Nanobody variants against a DinB-like protein

The target is a DinB-like domain-containing protein from Bacillales: MKINNQARESLFVEVEHLTNEELNKKPSENEWSIKQVLEHLYLMEGAIAKTIQYQLSAGEDSVVGDKPIELSVNRSTKVQAPDFANPSDDFATLDELKEKLSQTHEALSAIAYNTPSDILRSKSYPHPVFGDMNLSQWIPFTAYHEMRHTEQIKEVKEKLGFN

The starting nanobody, numbered sequentially along its chain: QVQLVESGGGLVQAGGSLRLSCAASGFTIIILFDAWFRRAPGKEREFVAAIRASDGITYYTDSVKGRFTISRDHAKNTVSLQMNSLRPEDTAVYYCARLVGRRRGSRIEYIDYWGQGTRVTVSA

In silico complex, binder last:
């Protein structure tokens, strides 16, 4: 979880000073607001945590080679968010978003702390770009995904004239 | 000025072999990974193979493991993909990619570069 905690700290640095109005402002009709990026992040982290839990309890053993998950910081390949991770247009406050992000981060942290690495590596789940990934790699993958979206937040702030 | 240029694509019969090459130029930044991705007709781009620059560890998507080999030639500044036992399912445009890291204070900025692609067609 070290890289996951670093990614979360960096994420909050970019948003902690913004007003709720600034968080919810879209740069255009076709682009997410900062609120929507944050919602996508907790939806993804929560789904990954649930997927890991399900595969640990009911998934078949599957030993696969490691994948180069650091490549997921790639900003030049656009992949649509899965339906379960599409953010709503609803207004949300920073406090609400931070609470949701903390809940999903704690869920993922509990898995990492309570599950032996060998057990996590004994099972897998497919990624649309990398193919089958062992569950141990899905944890730091969440951090690289978050780092990519932190850069997206910086781009949105620049487009809207925020610091 | 960084540039990646792929070559070696073409038409080959199933069971055949091709060797793709990626020429890199203008790089003075610390390289983290060299990789090959592919895009089949009507599909999204997928990972094929990667090599980590620091230690030479290789990675492969499961469907190509044992058939494809990624390698770096440091002297020629090239990255190659040897593709053996080709199948019609390997038909795609193949892209060379490079991930670099740049230190920005206490953080590392990641930058990815992509070539234009080379077409591989595997006939039944």
């Amino acid at each position: 979880m070290k890289i996951n905690n670093q990614a979360r700290e960096s994420l909050f640095v970019e948003v902690e000073h913004l007003t709720n109005e600034e968080l919810n402002k879209k740069p255009s009709e076709n682009e997410w607001s900062i609120k929507q990026v944050l919602e996508h992040l907790y939806l993804m982290e929560g789904a990954i945590a649930k997927t890991i839990q399900y595969q640990l309890s009911a998934g078949e053993d599957s030993v696969v080679g490691d994948k180069p998950i650091e490549l997921s910081v790639n900003r030049s390949t656009k992949v649509q968010a899965p339906d379960f991770a599409n953010p709503s247009d609803d207004f949300a406050t920073l406090d609400e978003l931070k609470e949701k992000l903390s809940q999903t981060h704690e869920a993922l942290s509990a898995i990492a702390y309570n599950t032996p690495s060998d057990i996590l590596r004994s099972k897998s789940y497919p990624h649309p770009v990398f193919g089958d990934m062992n569950l141990s790699q899905w944890i730091p993958f969440t951090a690289y995904h978050e780092m990519r979206h932190t850069e997206q937040i910086k781009e949105v702030k620049e487009k809207l004239g925020f610091n | 000025q960084v540039q990646l240029v792929e070559s070696g694509g073409g038409l080959v019969q199933a069971g055949g072999s091709l060797r793709l090459s990626c020429a890199a130029s203008g790089f003075t930044i610390i390289i983290l990974f060299d990789a090959w991705f592919r895009r089949a007709p009507g599909k999204e781009r997928e990972f094929v193979a990667a090599i980590r620059a620091s230690d030479g560890i290789t990675y492969y998507t499961d469907s190509v493991k044992g058939r494809f080999t990624i390698s770096r030639d440091h002297a020629k500044n090239t990255v190659s993909l040897q593709m053996n036992s080709l199948r019609p399912e390997d038909t795609a445009v193949y892209y060379c990619a490079r991930l670099v890291g740049r230190r920005r204070g206490s953080r590392i900025e990641y930058i990815d570069y992509w070539g234009q692609g080379t077409r591989v067609t595997v006939s039944a």

Every structure and outcome here is computed, and none is measured in an assay.

1. Binder framework residue Y59 lies against target loop residues D66, K67 and P68. Would Y59L be a stronger or a weaker candidate? Result: Far weaker, the prediction says. No reliable binding pose emerges, suggesting that a branched hydrocarbon cannot replace the flat ring.

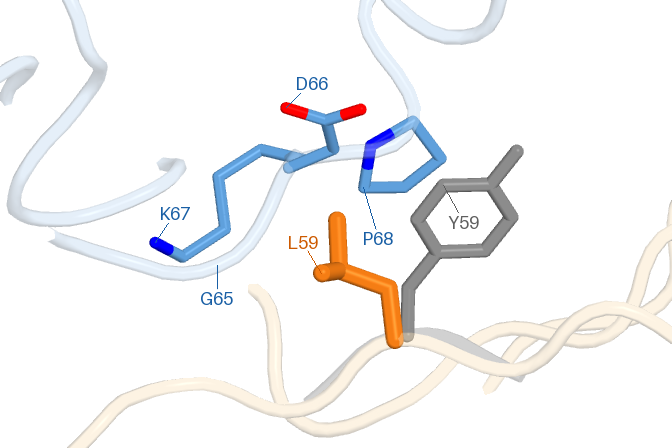
Y59L overlaid on the earlier pose near target D66, K67 and P68, with the old side chain gray, the new orange and the target blue. The close-ups each come from a single predicted structure, whose polar contacts are dashed; the discussion ignores those that don't recur across predictions.

2. What is the effect of Y59G, which removes that side chain from target D66 to P68 altogether? Result: Strongly negative for predicted binding. The complex is again uncertain, plausibly because glycine leaves the loop nothing to rest on.

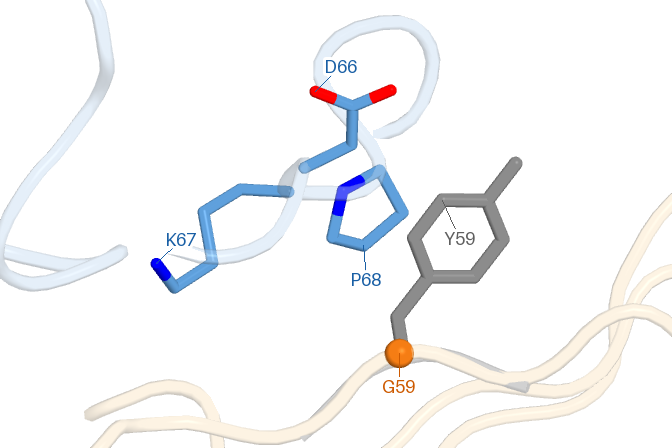
Y59G overlaid on the earlier pose, with target D66, K67 and P68.

3. F33, in the binder's CDR1, touches target P68, E70 and L71. Does F33R leave affinity intact? Result: No, predicted affinity drops sharply. The mutant finds no convincing placement. Arginine might pair with E70, but the nonpolar P68 and L71 probably prefer phenylalanine.

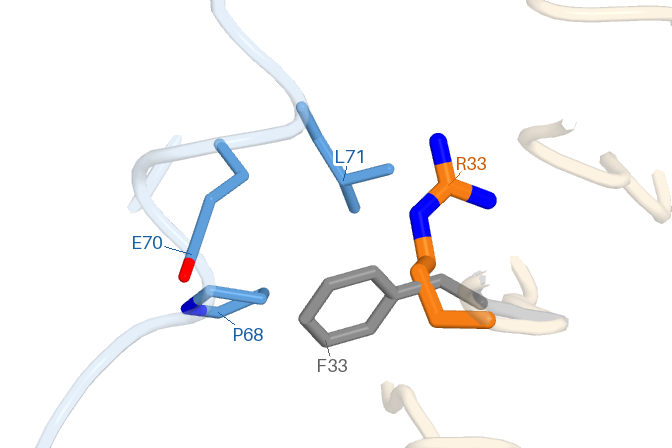
F33R overlaid on the earlier pose, with target P68, E70 and L71.

4. What happens with Y59H, which offers target D66, K67 and P68 a smaller ring? Result: Modelled binding gets weaker. Histidine still meets K67 and P68 and hydrogen-bonds to the D66 backbone, apparently too little to replace tyrosine's broader surface.

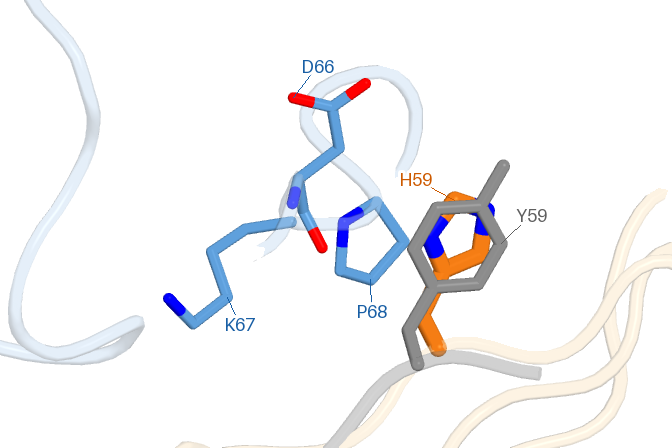
Y59H beside target D66, K67 and P68.

5. D112, in the binder's CDR3, contacts target N74 and hydrogen-bonds to S76. Would D112H be stronger or weaker? Result: Neither; it is predicted to be about equivalent. Histidine touches target L71 and N74 and bonds to N74 instead of S76, seemingly an even trade.

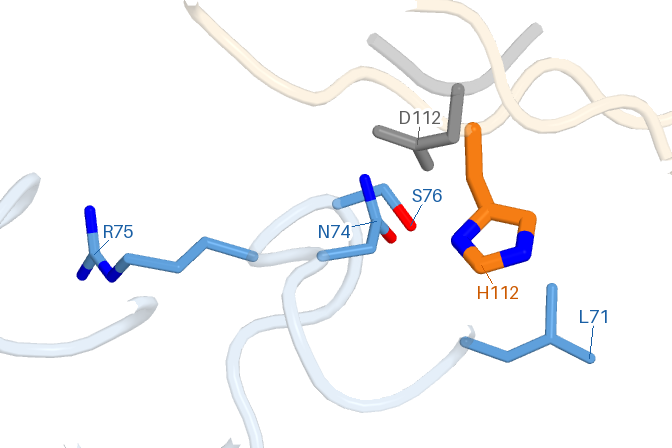
D112H beside target L71, N74 and S76.

6. Binder R107, also in CDR3, sits near another positive charge, target K154. What is the effect of R107A? Result: Neutral, as computed. Alanine makes no lasting contact, so relieving this repulsion alone seems worth little.

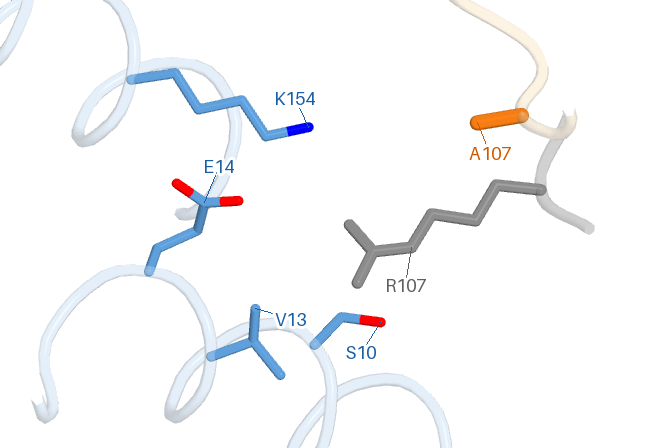
R107A near target S10, V13, E14 and K154.

7. Binder L99, in CDR3, rests on target L71 and V73, while binder R107 neighbors target K154. Does L99I+R107N leave affinity intact? Result: No, predicted affinity drops. Isoleucine keeps only L71, and asparagine grazes K154. Binder F33 also loses target P68, and binder Y59 loses target D66. Disturbed packing may be responsible, but this mutant alone cannot separate the two mutations.

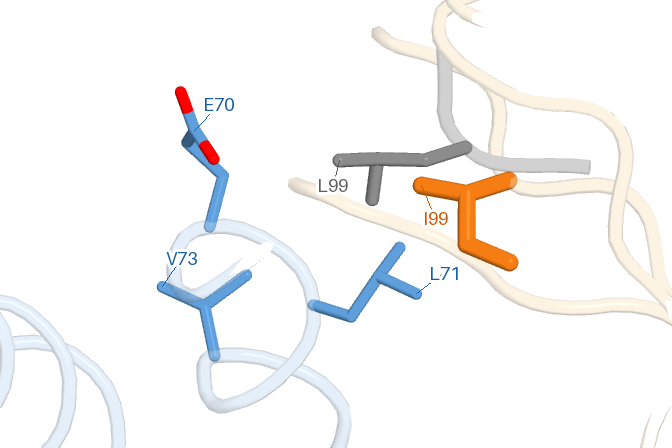
L99I beside target E70, L71 and V73.

8. Binder L32, in CDR1, has no persistent partner on the target. What happens with L32E? Result: Predicted binding is roughly unchanged. Glutamate finds no partner either, which probably explains why the new charge is tolerated.

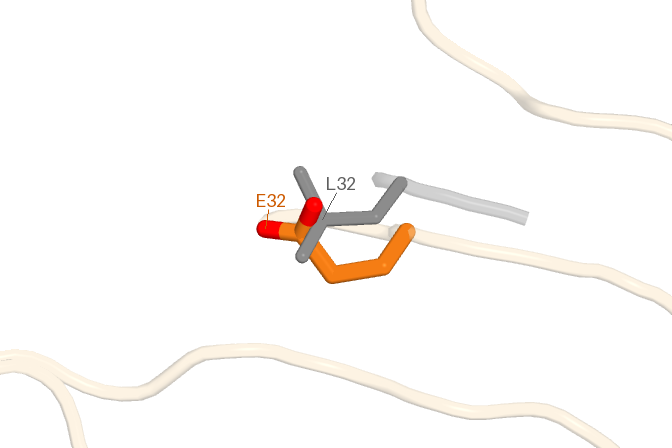
L32E, with no target residue close enough to draw.

9. Would L99I+D112G be stronger or weaker, given that the leucine touches target L71 and V73, and the aspartate N74 and S76? Result: Weaker, by prediction. Isoleucine reaches L71, V73 and N74, but glycine only brushes N74, and binder Y59 again loses target D66. Both L99I mutants fare worse, hinting that branching near the backbone fits poorly here, though neither isolates it.

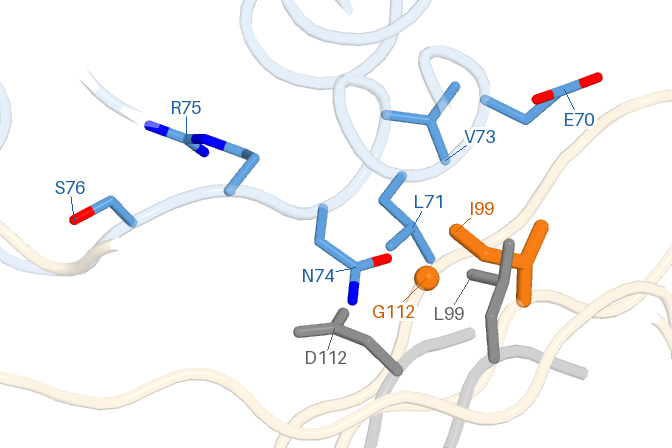
L99I+D112G beside target L71, V73, N74 and S76.

10. What is the effect of R107N alone, removing the charge near target K154? Result: Neutral, as modelled. Asparagine holds no stable contact. This points to L99I, alone or in combination, as the likely problem in mutant 7.

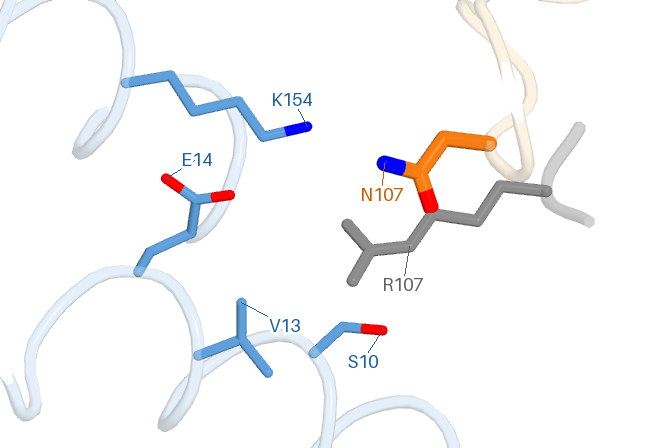
R107N near target S10, V13, E14 and K154.

11. Does Y59N, exchanging the ring on target D66 to P68 for a small amide, leave affinity intact? Result: No, computed affinity falls steeply. No dependable pose is found, suggesting that polarity alone cannot do tyrosine's job.

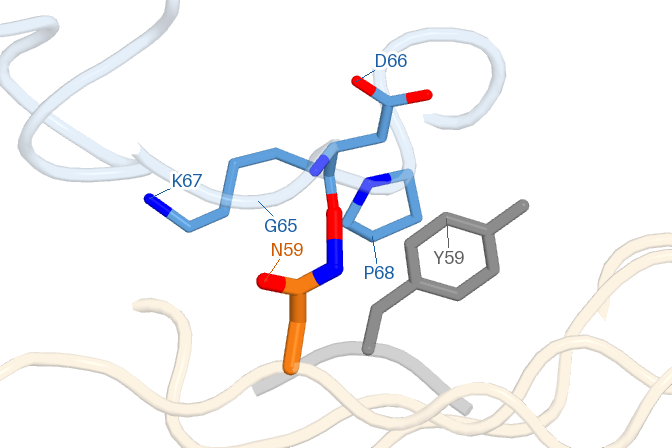
Y59N overlaid on the earlier pose, with target D66, K67 and P68.

12. Binder Y110, in CDR3, leans on target V73 and M147. What happens with Y110N? Result: Nothing really; predicted binding is about the same. Asparagine keeps V73 and gives up M147, so this ring appears dispensable.

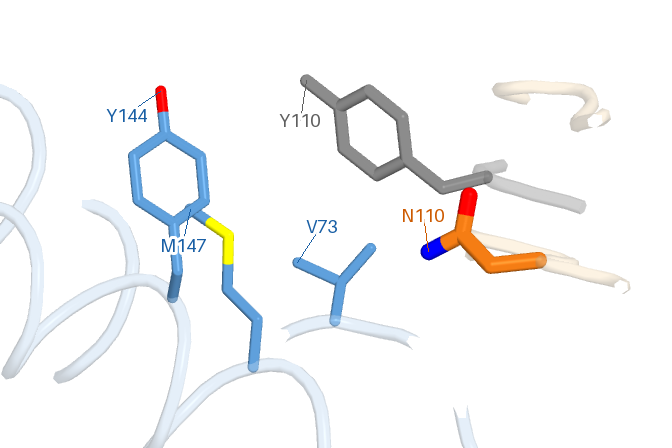
Y110N near target V73, Y144 and M147.

13. Would Y59T, with a short hydroxyl-bearing side chain replacing the ring on target D66 to P68, be stronger or weaker? Result: Weaker, as modelled. Threonine contacts target G65 to K67 and bonds to the D66 backbone, but misses P68. The pose shifts: binder Y110 and D112 gain hydrogen bonds to target N74, while binder F33 and F47 lose packing against target L71 and V129, respectively. Binder D62's salt bridge to target K67 also breaks. The losses apparently outweigh the gains.

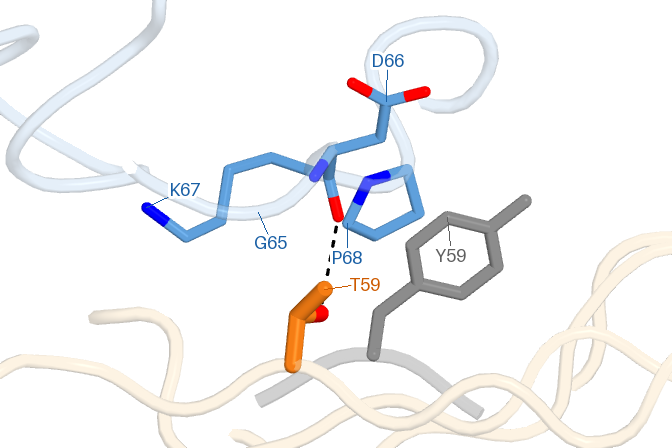
Y59T beside target G65, D66, K67 and P68.

14. What is the effect of Y59S+L99A, shrinking the side chains that cover target D66 to P68, L71 and V73? Result: Strongly negative, by prediction. Serine bonds to the D66 backbone, and alanine touches only L71. The binder moves, its R107 and Y110 reaching target S10 and Y144, but loses its salt bridge to target K67 and D112's bond to target S76. Stripping packing from two places probably unseats it, though each mutation's share is unknown.

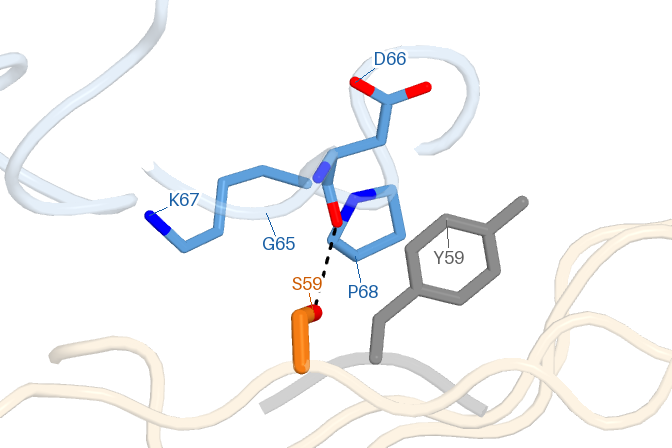
Y59S beside target G65, D66, K67 and P68.

15. Binder framework residue A50 sits against target P68. Does A50V leave affinity intact? Result: No, expected affinity drops greatly. There is no trustworthy pose, perhaps because two extra methyl groups crowd the proline. The starting design remains the running best.

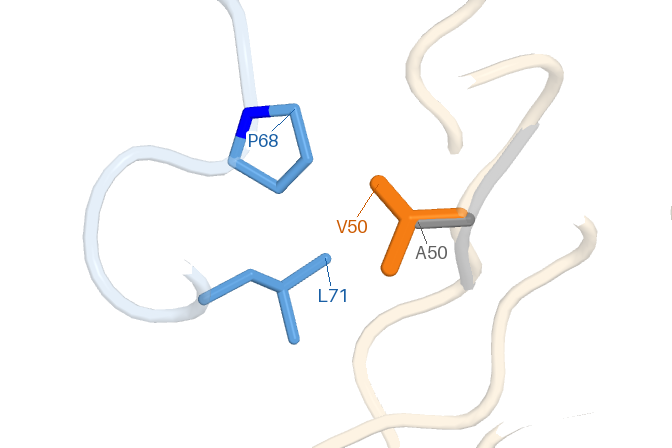
A50V overlaid on the earlier pose, with target P68 and L71.

16. What happens with L99H, which replaces the leucine on target L71 and V73 with a polar ring? Result: Predicted binding improves, and this becomes the running best. Histidine contacts target L71 and S72. Binder F37 takes over target V73 from binder Y110, and binder D112 leaves target N74. Binder R107 trades its proximity to target K154 for a salt bridge with E158. The gain may come from this wider rearrangement.

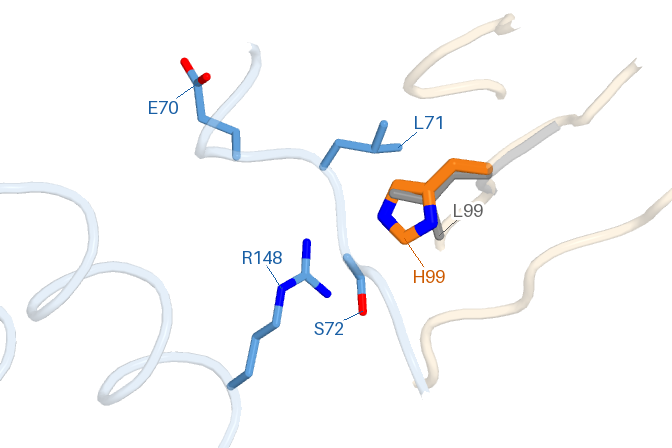
L99H, with the old binder overlaid on the new pose, near target L71, S72 and R148.

17. Binder H99 now touches target L71 and S72, while G101 in CDR3 has no regular contact. Would H99Q+G101R be stronger or weaker? Result: Stronger, the prediction says, and both mutations join the running best. Glutamine keeps those contacts and adds hydrogen bonds to the target's S72 backbone and R148, and binder R107 settles against target E158. Binder R101 finds no consistent partner, so the amide is the more visible explanation, but neither mutation is tested alone.

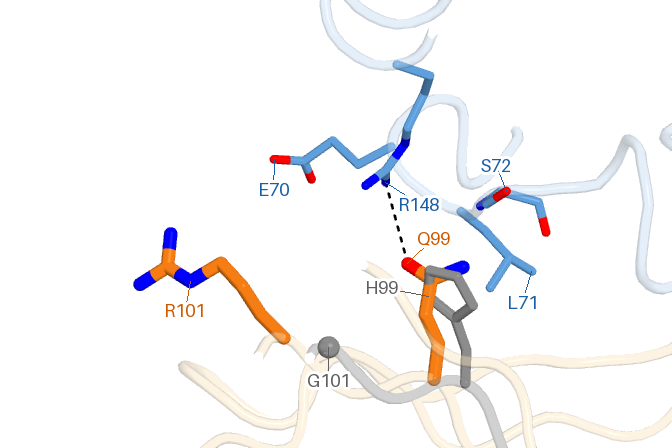
H99Q+G101R with target E70, L71, S72 and R148.

18. In the running best, binder D112 only skims target S72. What is the effect of D112L? Result: Positive for predicted binding, so it is kept. Leucine lies against target N74, and its backbone bonds to target S76. Binder Q99 switches from target S72 and R148 to hydrogen bonds with N74 and the E70 backbone, while binder F47 gains target K67. An uncharged side chain may nestle against this loop more readily than an underused carboxylate.

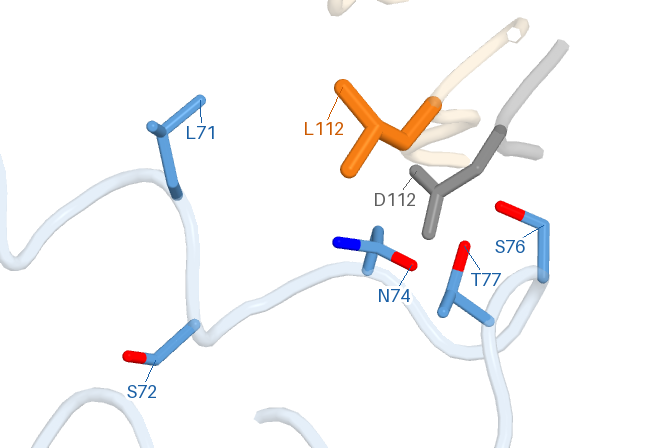
D112L beside target S72, N74 and S76.

The best design overall carries L99Q+G101R+D112L and ranks far above the start in predicted binding: QVQLVESGGGLVQAGGSLRLSCAASGFTIIILFDAWFRRAPGKEREFVAAIRASDGITYYTDSVKGRFTISRDHAKNTVSLQMNSLRPEDTAVYYCARQVRRRRGSRIEYILYWGQGTRVTVSA

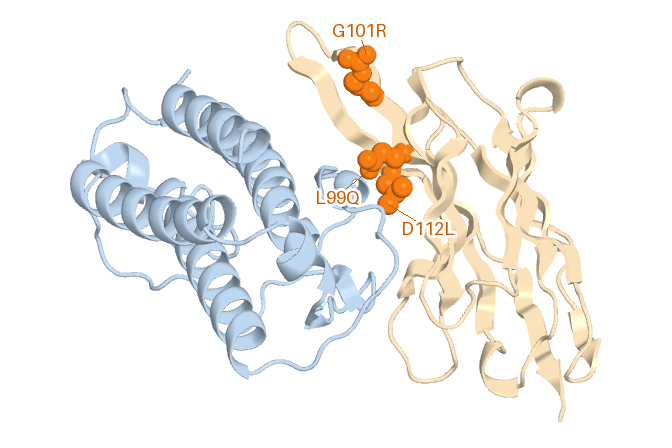
The final complex, with the target pale blue, the binder pale orange and the side chains that differ from the start as orange spheres.

So what does this target want? The predictions favor a hydrophobic cradle around target P68 and L71, with binder F33 and Y59 supplying rings and A50 staying small. Binder F37 and F47, never varied here, extend that surface to target V129. In the binder's CDR3, they favor a hydrogen-bonding glutamine at 99, tested only alongside R101, and a leucine at 112 against target N74. Binder positions 32, 107 and 110 tolerate the single mutations tried in the starting design, although R107 ends up in salt bridges with target E151 and E158. The predictions argue against replacing binder Y59, putting arginine at 33, enlarging 50 and, less certainly, using isoleucine at 99.